Student: The target is an RNA polymerase alpha subunit C-terminal domain-containing protein from Hyphomicrobiales, possibly just one domain of it: MAMRLRRRALDQLLQGRHAYKGGRTLAQRARNLTTIATAYSWDELLAERGIGQVTALEVERWLALNGLQLRQVGIGPFRHG

The starting design is a 68-residue minibinder: MKIEITEFVQIAIDYWEELDRLPPDRRVSFLEEMLRTLESLSVENEEHKEEFIEEARQELERVRRRQQ

Predicted complex (target, then binder):
């Protein structure tokens, strides 16, 4: 992971609804951020408090640089806008 | 002076990313320096600090074992 998320994105991934998927401890979650991030769909990510479209795009770009993407829900015309 | 836990977490993440770029023969000394730095930082939440210290200690032991 050569790229660095801004503090807002980092905070929400470590404390949000899928944080537990990175591990039991904050230290484990910090090491497994991509596992946490890929558990989110676009809509779920925007639903996290404090995550706006700019921050959600940052997470998406960061995942793409690591060869990953957000969880896909309903493949087809239901894309983030 | 105390730093926020988020700042501490970012410092730890930077260390983990740098470690991944190092050749294996540099990893023990790097992890030792990482531990010294993390231990020296005063943070708002010491319980979480100890979690990061333990994670780094486990990695150091793992790397040391591979180089024996």
């Amino acid at each position: 992971m050569a790229m660095r998320l801004r503090r807002r994105a980092l905070d929400q991934l470590l404390q949000g609804r899928h944080a537990y998927k990175g591990g039991r401890t904050l230290a484990q979650r910090a090491r497994n951020l991509t596992t946490i991030a890929t558990a989110y769909s676009w809509d779920e990510l925007l639903a996290e408090r404090g995550i706006g479209q700019v921050t959600a795009l940052e997470v998406e770009r960061w995942l793409a640089l690591n060869g990953l993407q957000l969880r896909q829900v309903g493949i087809g015309p239901f894309r983030h806008g | 002076m105390k730093i926020e836990i988020t700042e501490f977490v970012q410092i730890a993440i930077d260390y983990w990313e740098e470690l991944d770029r190092l050749p294996p023969d540099r990893r023990v000394s790097f992890l030792e320096e990482m531990l010294r730095t993390l231990e020296s930082l005063s943070v708002e939440n010491e319980e979480h600090k100890e979690e990061f210290i333990e994670e780094a200690r486990q990695e150091l032991e793992r790397v040391r074992r591979r180089q024996q």

Where do they meet?

Tutor: The target offers a mostly helical, hydrophobic patch of Leu10, Leu26, Ala27, Ala30 and Leu33, with Arg4, Arg7, Arg31 and Trp62 around it. The binder faces it with helices 1 and 3. Every structure and binding effect we discuss is computed, and none is measured.

Student: Binder Ile13, in helix 1, rests against the target's Leu10 and Ala30. What does p.Ile13Val do?

Tutor: It gives a predicted gain and becomes the current lead. Val13 touches target Ala30 and Leu33, while binder Gln10 reaches target Leu10 and binder Glu17 hydrogen-bonds to target Trp62. Other contacts disappear, including binder Glu4's salt bridge to target Arg7. A small repositioning may help, but the contacts give no clear reason.

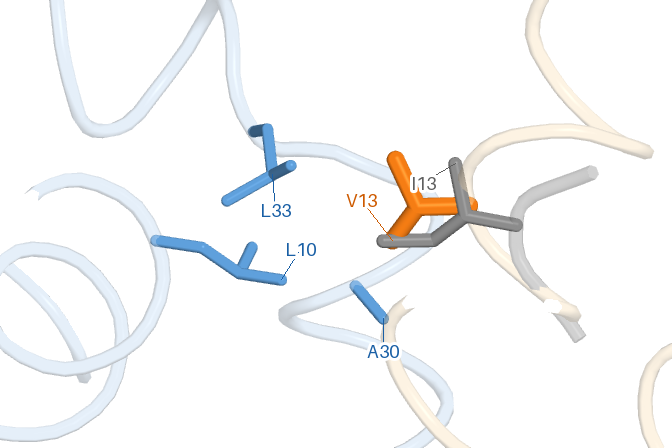
The p.Ile13Val substitution near target Leu10, Ala30 and Leu33, with the old side chain gray, the new one orange and target residues blue. The close-ups each come from a single predicted structure, whose polar contacts are dashed; only those that persist from model to model count as bonds in the text.

Student: Binder Gln10 now lies against target Arg4 and Leu10. How about p.Gln10Phe?

Tutor: Computed binding goes down. The ring keeps Leu10 but loses Arg4, so a flexible polar side chain may suit this charged border better.

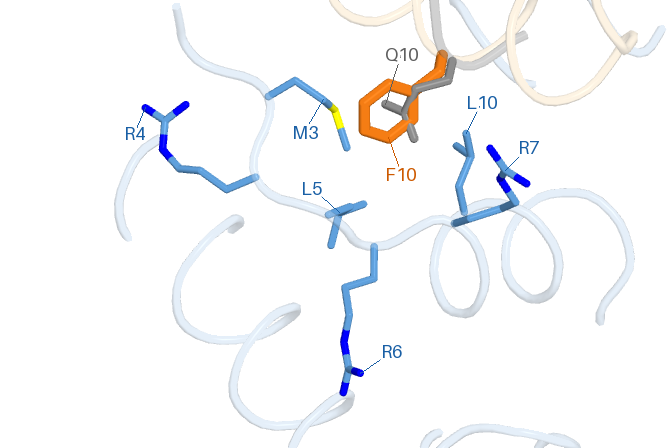
The p.Gln10Phe substitution with target Arg4, Arg7 and Leu10.

Student: Take p.Glu7Asp + p.Val13Thr + p.His48Phe. Binder Glu7 grazes target Arg7, Val13 touches target Ala30 and Leu33, and His48, in helix 3, meets target Leu26.

Tutor: That is a large predicted loss, although Asp7 forms a salt bridge with Arg7 and Phe48 stays on Leu26. Thr13 retains only Leu33. A hydroxyl in a hydrophobic patch is a plausible cost, but this mutant cannot separate the substitutions.

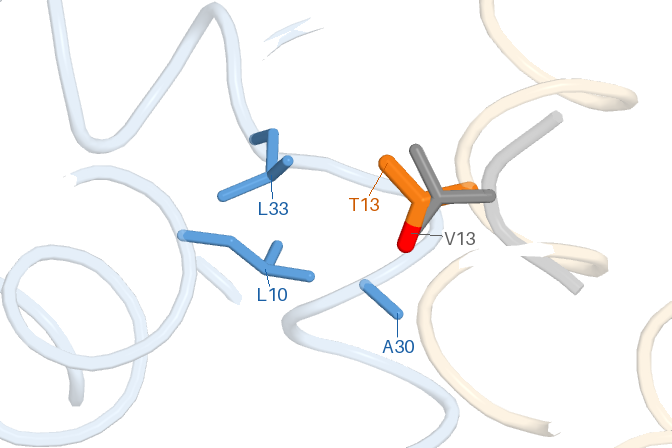
The p.Val13Thr substitution facing target Leu10, Ala30 and Leu33.

Student: And p.Gln10Phe + p.Glu18Lys + p.Asp20Glu? Binder Gln10 contacts target Arg4 and Leu10, Glu18 has no lasting partner, and Asp20 forms a salt bridge with target Arg31.

Tutor: The modelled interaction gets weaker. Phe10 spreads across target Arg4, Arg6, Arg7 and Leu10, but neither Lys18 nor Glu20 holds a contact, and binder Glu55 pairs with Arg31 instead. Since p.Gln10Phe also loses alone, the other substitutions need not be responsible.

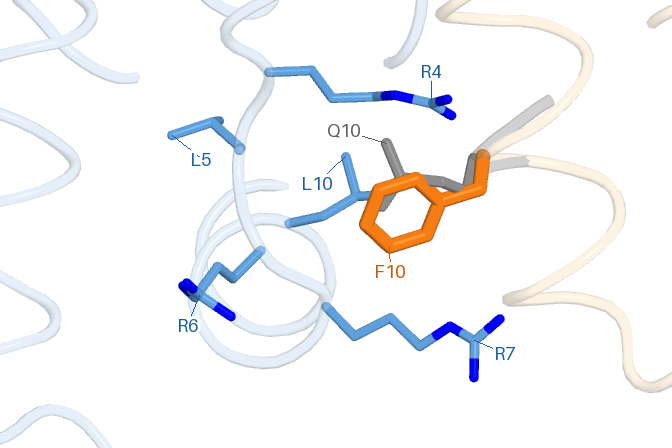
The p.Gln10Phe substitution beside target Arg4, Arg6, Arg7 and Leu10.

Student: What about p.Val13Ile + p.Arg21Phe + p.Glu55Arg? Binder Val13 sits on target Ala30 and Leu33, Arg21 on target Met1, and Glu55, in helix 3, brushes target Ala27, Gln28 and Arg31.

Tutor: Computed binding falls sharply, and the binder can no longer be placed reliably. Arg55 would bring positive charge toward target Arg31, so repulsion is one candidate, though no substitution is isolated.

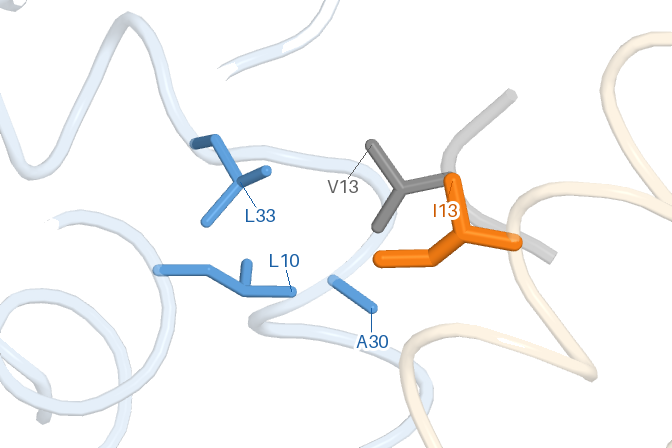
The p.Val13Ile substitution with target Leu10, Ala30 and Leu33.

Student: Binder Thr6, early in helix 1, only skims target Arg7 and Asp11. What happens with p.Thr6Ser?

Tutor: It is predicted to be tolerated, with essentially no change, so the current lead stays. Ser6 hydrogen-bonds to Arg7. Threonine's methyl group seems to matter little here.

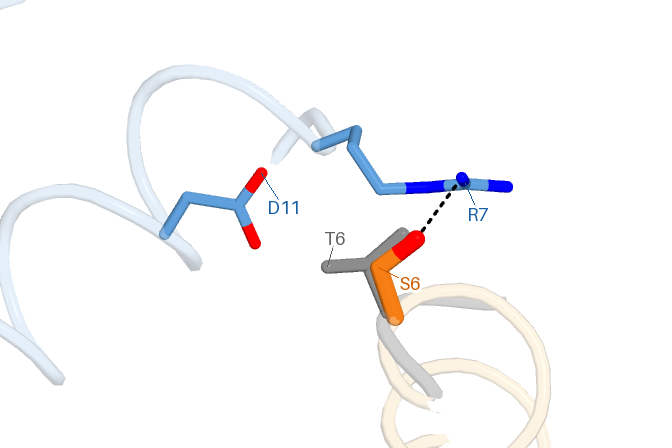
The p.Thr6Ser substitution near target Arg7 and Asp11.

Student: Binder Val9 nestles against target Leu26. How does p.Val9Trp fare?

Tutor: It is predicted to be severely damaging, and no dependable binding arrangement emerges. The bulky, rigid indole probably cannot fit where valine does.

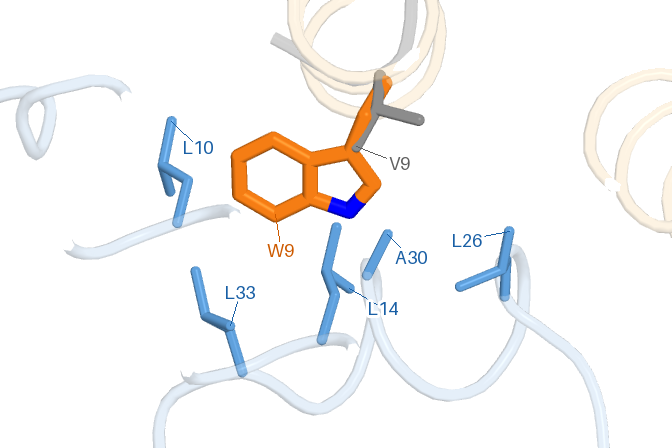
The p.Val9Trp substitution among target Leu10, Leu14, Leu26, Ala30 and Leu33.

Student: Consider p.Val9Arg + p.His48Val + p.Glu55Thr. Binder Val9 and His48 both contact target Leu26, and Glu55 lightly touches target Ala27, Gln28 and Arg31.

Tutor: The result is a predicted loss. Arg9 reaches target Leu10, Leu14 and Leu26 and forms a salt bridge with target Asp11. However, Val48 hardly reaches Leu26, Thr55 remains marginal, and binder Gln10 leaves Leu10. Looser packing may outweigh the new charge pair.

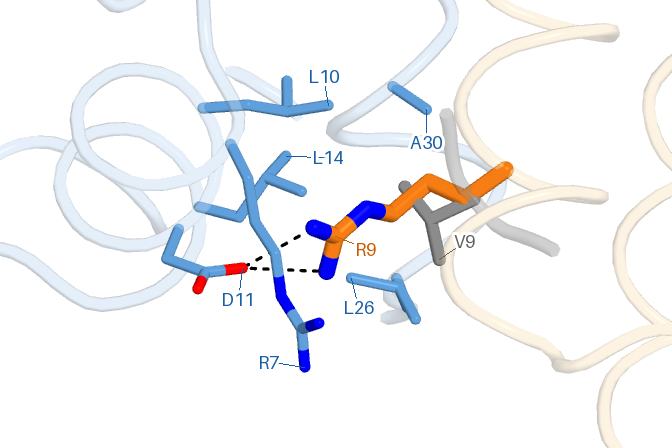
The p.Val9Arg substitution with target Leu10, Asp11, Leu14 and Leu26.

Student: Binder Trp16, in helix 1, leans on target Arg31. What does p.Trp16Phe give?

Tutor: The modelled interaction gets much weaker. Phe16 still touches Arg31, though binder Glu17 loses its hydrogen bond to target Trp62. The contacts hardly explain so large a drop. Tryptophan's broader, electron-rich ring may be a better partner for arginine.

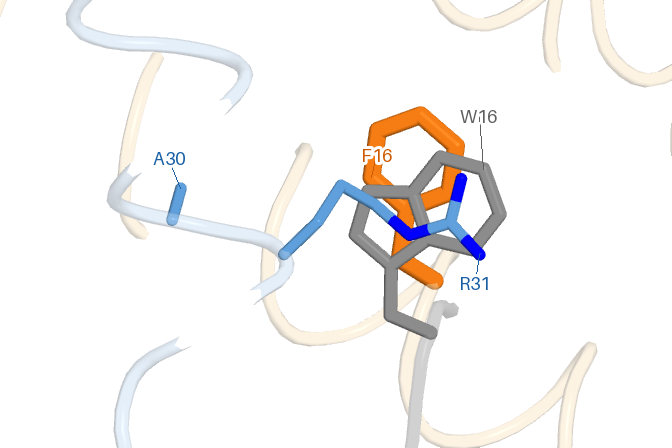
The p.Trp16Phe substitution next to target Ala30 and Arg31.

Student: And p.Glu18Ala + p.Glu55Lys + p.Glu59Thr? Binder Glu18 has no steady partner, Glu55 grazes target Ala27, Gln28 and Arg31, and Glu59 grazes Arg31 too.

Tutor: There is a large predicted loss, with the binder's position left uncertain. Removing acids and adding a lysine near Arg31 probably spoils the charge match, although the individual shares are unknown.

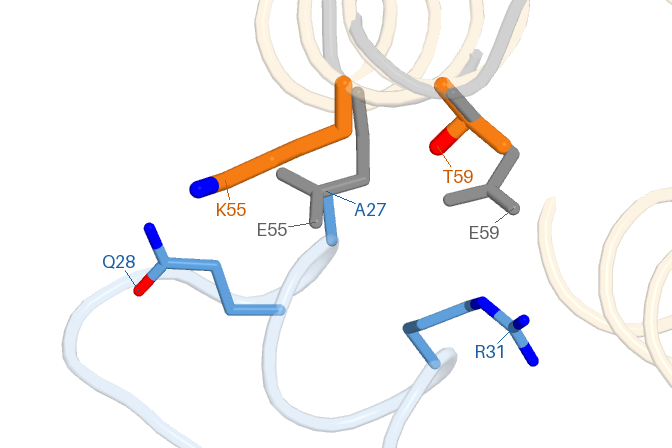
The p.Glu55Lys + p.Glu59Thr substitutions, overlaid on the current lead's pose, near target Ala27, Gln28 and Arg31.

Student: Back at binder Trp16, which lies on target Arg31, what about p.Trp16Met?

Tutor: Computed binding goes far down, and the model finds no convincing placement. Together with the phenylalanine result, this suggests that hydrophobicity is not enough and that the indole's size and shape matter.

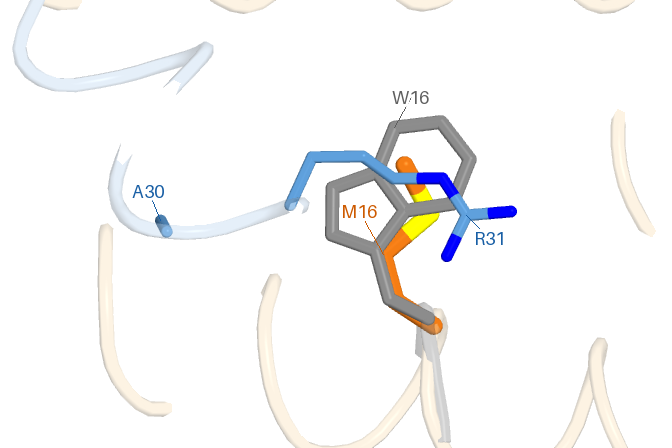
The p.Trp16Met substitution, overlaid on the current lead's pose, beside target Ala30 and Arg31.

Student: How about p.Val9Arg + p.Asp14Glu + p.Glu17Asp? Binder Val9 touches target Leu26, Asp14 forms a salt bridge with target Arg4, and Glu17 hydrogen-bonds to target Trp62.

Tutor: The combination is predicted to be very damaging and yields no trustworthy complex. Both acids keep their charge but change their reach, which could disrupt their pairings. Arg9 may also contribute, although the earlier mutant carrying it still docks.

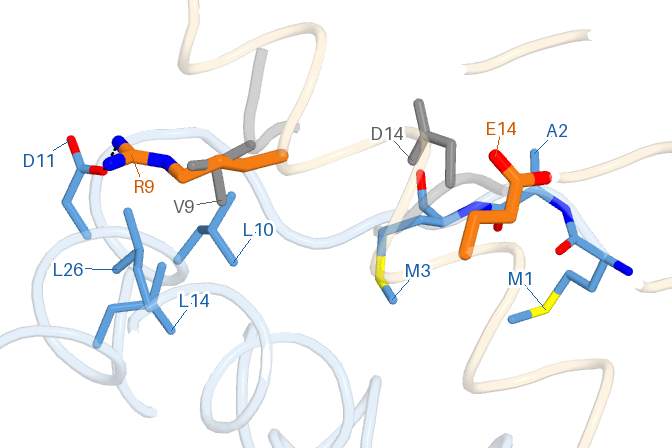
The p.Val9Arg + p.Asp14Glu substitutions with target Met1, Ala2, Met3, Leu10, Asp11, Leu14 and Leu26.

Student: Take p.Asp14Asn + p.Arg21Gln + p.Glu55Pro. Binder Asp14 pairs with target Arg4, Arg21 touches target Met1, and Glu55 skims target Ala27, Gln28 and Arg31.

Tutor: The modelled interaction weakens greatly, and the docking is unresolved. Asparagine cannot form the salt bridge, and proline may distort helix 3. Either could be responsible, as could the change at binder position 21.

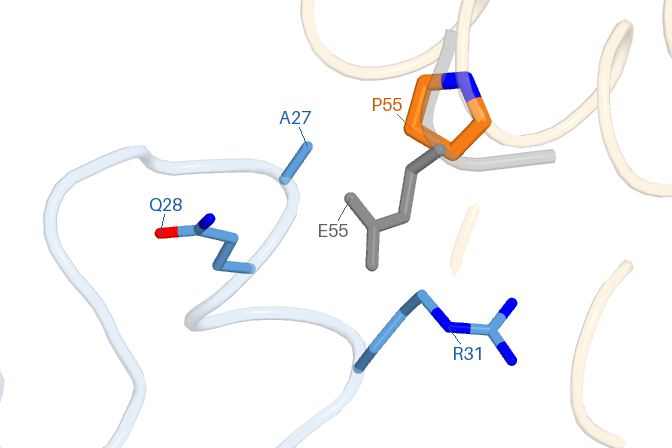
The p.Glu55Pro substitution opposite target Ala27, Gln28 and Arg31.

Student: What does p.Arg21Val do alone? Binder Arg21 lies against target Met1.

Tutor: It brings a predicted loss. Val21 has no lasting target contact, and new contacts elsewhere, binder Val9 with target Leu10 and binder Glu55 with target Arg31, do not compensate. Valine is probably too short, and it is also a poorer helix former.

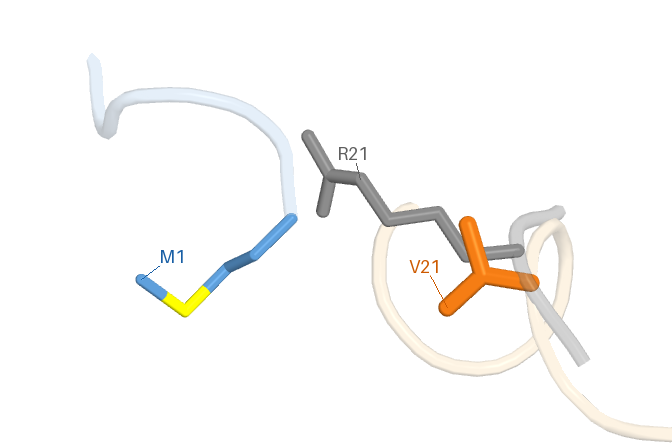
The p.Arg21Val substitution near target Met1.

Student: Binder Val13 sits on target Ala30 and Leu33. What follows from p.Val13Ser?

Tutor: Computed binding drops steeply. Ser13 scarcely touches either residue. Being small and polar, it probably leaves the hydrophobic patch underfilled, which agrees with the suspicion about threonine.

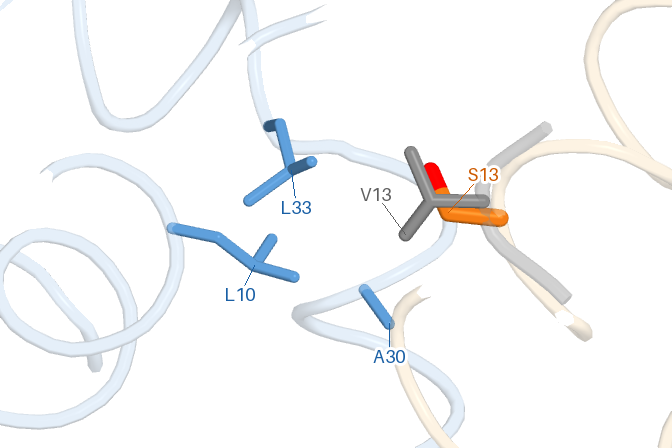
The p.Val13Ser substitution facing target Leu10, Ala30 and Leu33.

Student: And p.Glu18Met + p.Asp20Glu + p.Phe52Tyr? Binder Glu18 holds no contact, Asp20 pairs with target Arg31, and Phe52, in helix 3, covers target Leu26, Ala27 and Ala30.

Tutor: This is a large predicted loss, without a credible bound structure. Tyrosine's hydroxyl may not fit that nonpolar surface. An earlier mutant with Glu20 still docks, which casts suspicion on Tyr52 without isolating it.

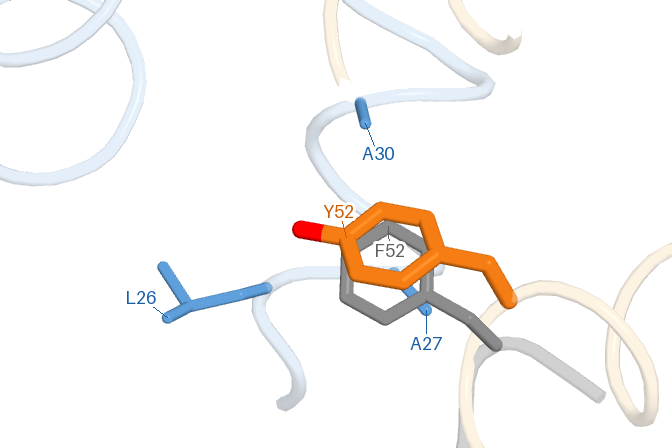
The p.Phe52Tyr substitution with target Leu26, Ala27 and Ala30.

Student: What about p.Thr6Asp + p.Val13Ile + p.Glu17Leu? Binder Thr6 brushes target Arg7 and Asp11, Val13 touches target Ala30 and Leu33, and Glu17 hydrogen-bonds to target Trp62.

Tutor: The mutant is predicted to be advantageous and becomes the current lead. Asp6 lies along Arg7 and forms a salt bridge with it, Ile13 spans target Leu10, Ala30 and Leu33, and Leu17 rests on Trp62. Binder Glu7 also pairs with target Arg4, and binder Arg21 hydrogen-bonds to target Asn66.

Better charge matching and hydrophobic coverage probably both help, but no single substitution can take the credit. Valine beats isoleucine in the starting design, so the preference at position 13 may depend on its neighbours.

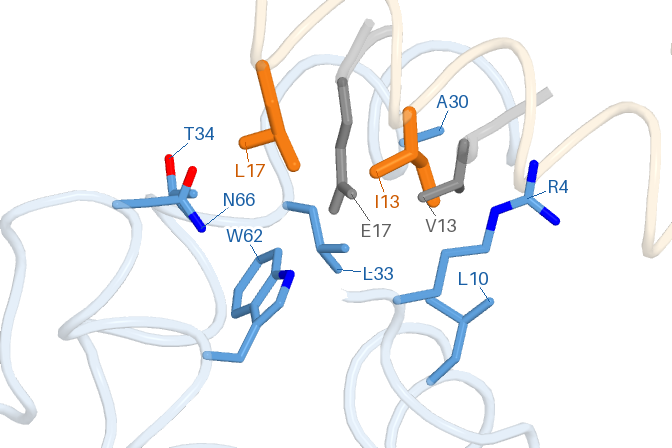
The p.Val13Ile + p.Glu17Leu substitutions with target Leu10, Ala30, Leu33 and Trp62.

Student: Which design is best overall?

Tutor: That one, with a confidently modelled interface and a large predicted gain over the start. Because position 13 returns to isoleucine, it differs from the start only by p.Thr6Asp + p.Glu17Leu.

Its sequence is: MKIEIDEFVQIAIDYWLELDRLPPDRRVSFLEEMLRTLESLSVENEEHKEEFIEEARQELERVRRRQQ

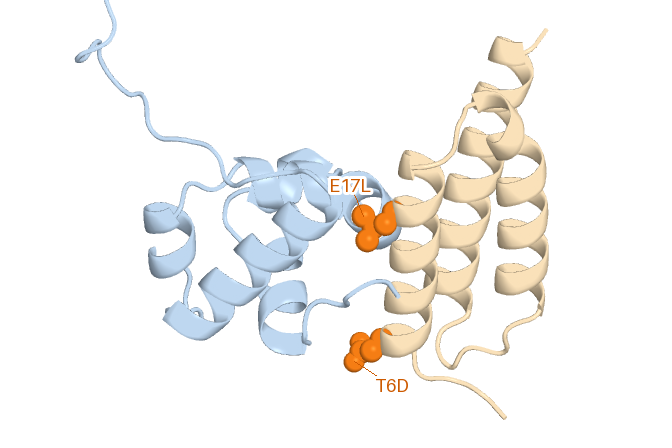
The whole final complex, with the target pale blue, the binder pale orange and side chains that differ from the start as orange spheres.

Student: So what does this target want from a binder?

Tutor: The predictions favor a snug hydrophobic centre. Binder position 13 suits valine or isoleucine against target Ala30 and Leu33, while binder Val9, His48 and Phe52 cover target Leu26. Binder Trp16 belongs against target Arg31, and the best design sets Leu17 against target Trp62.

Around that centre, they favor acids facing the target's arginines: binder Asp6 for Arg7, Glu7 and Asp14 for Arg4, and Asp20, Glu55 and Glu59 for Arg31. The evidence for these acids, and for His48, Phe52 and Leu17, comes from combined substitutions. Single substitutions support keeping binder Gln10 and the long Arg21.

On the binder, the predictions argue against tryptophan at 9, phenylalanine at 10, serine at 13 and smaller side chains at 16. Less certainly, they discourage threonine at 13, tyrosine at 52, and proline or positive charge at 55.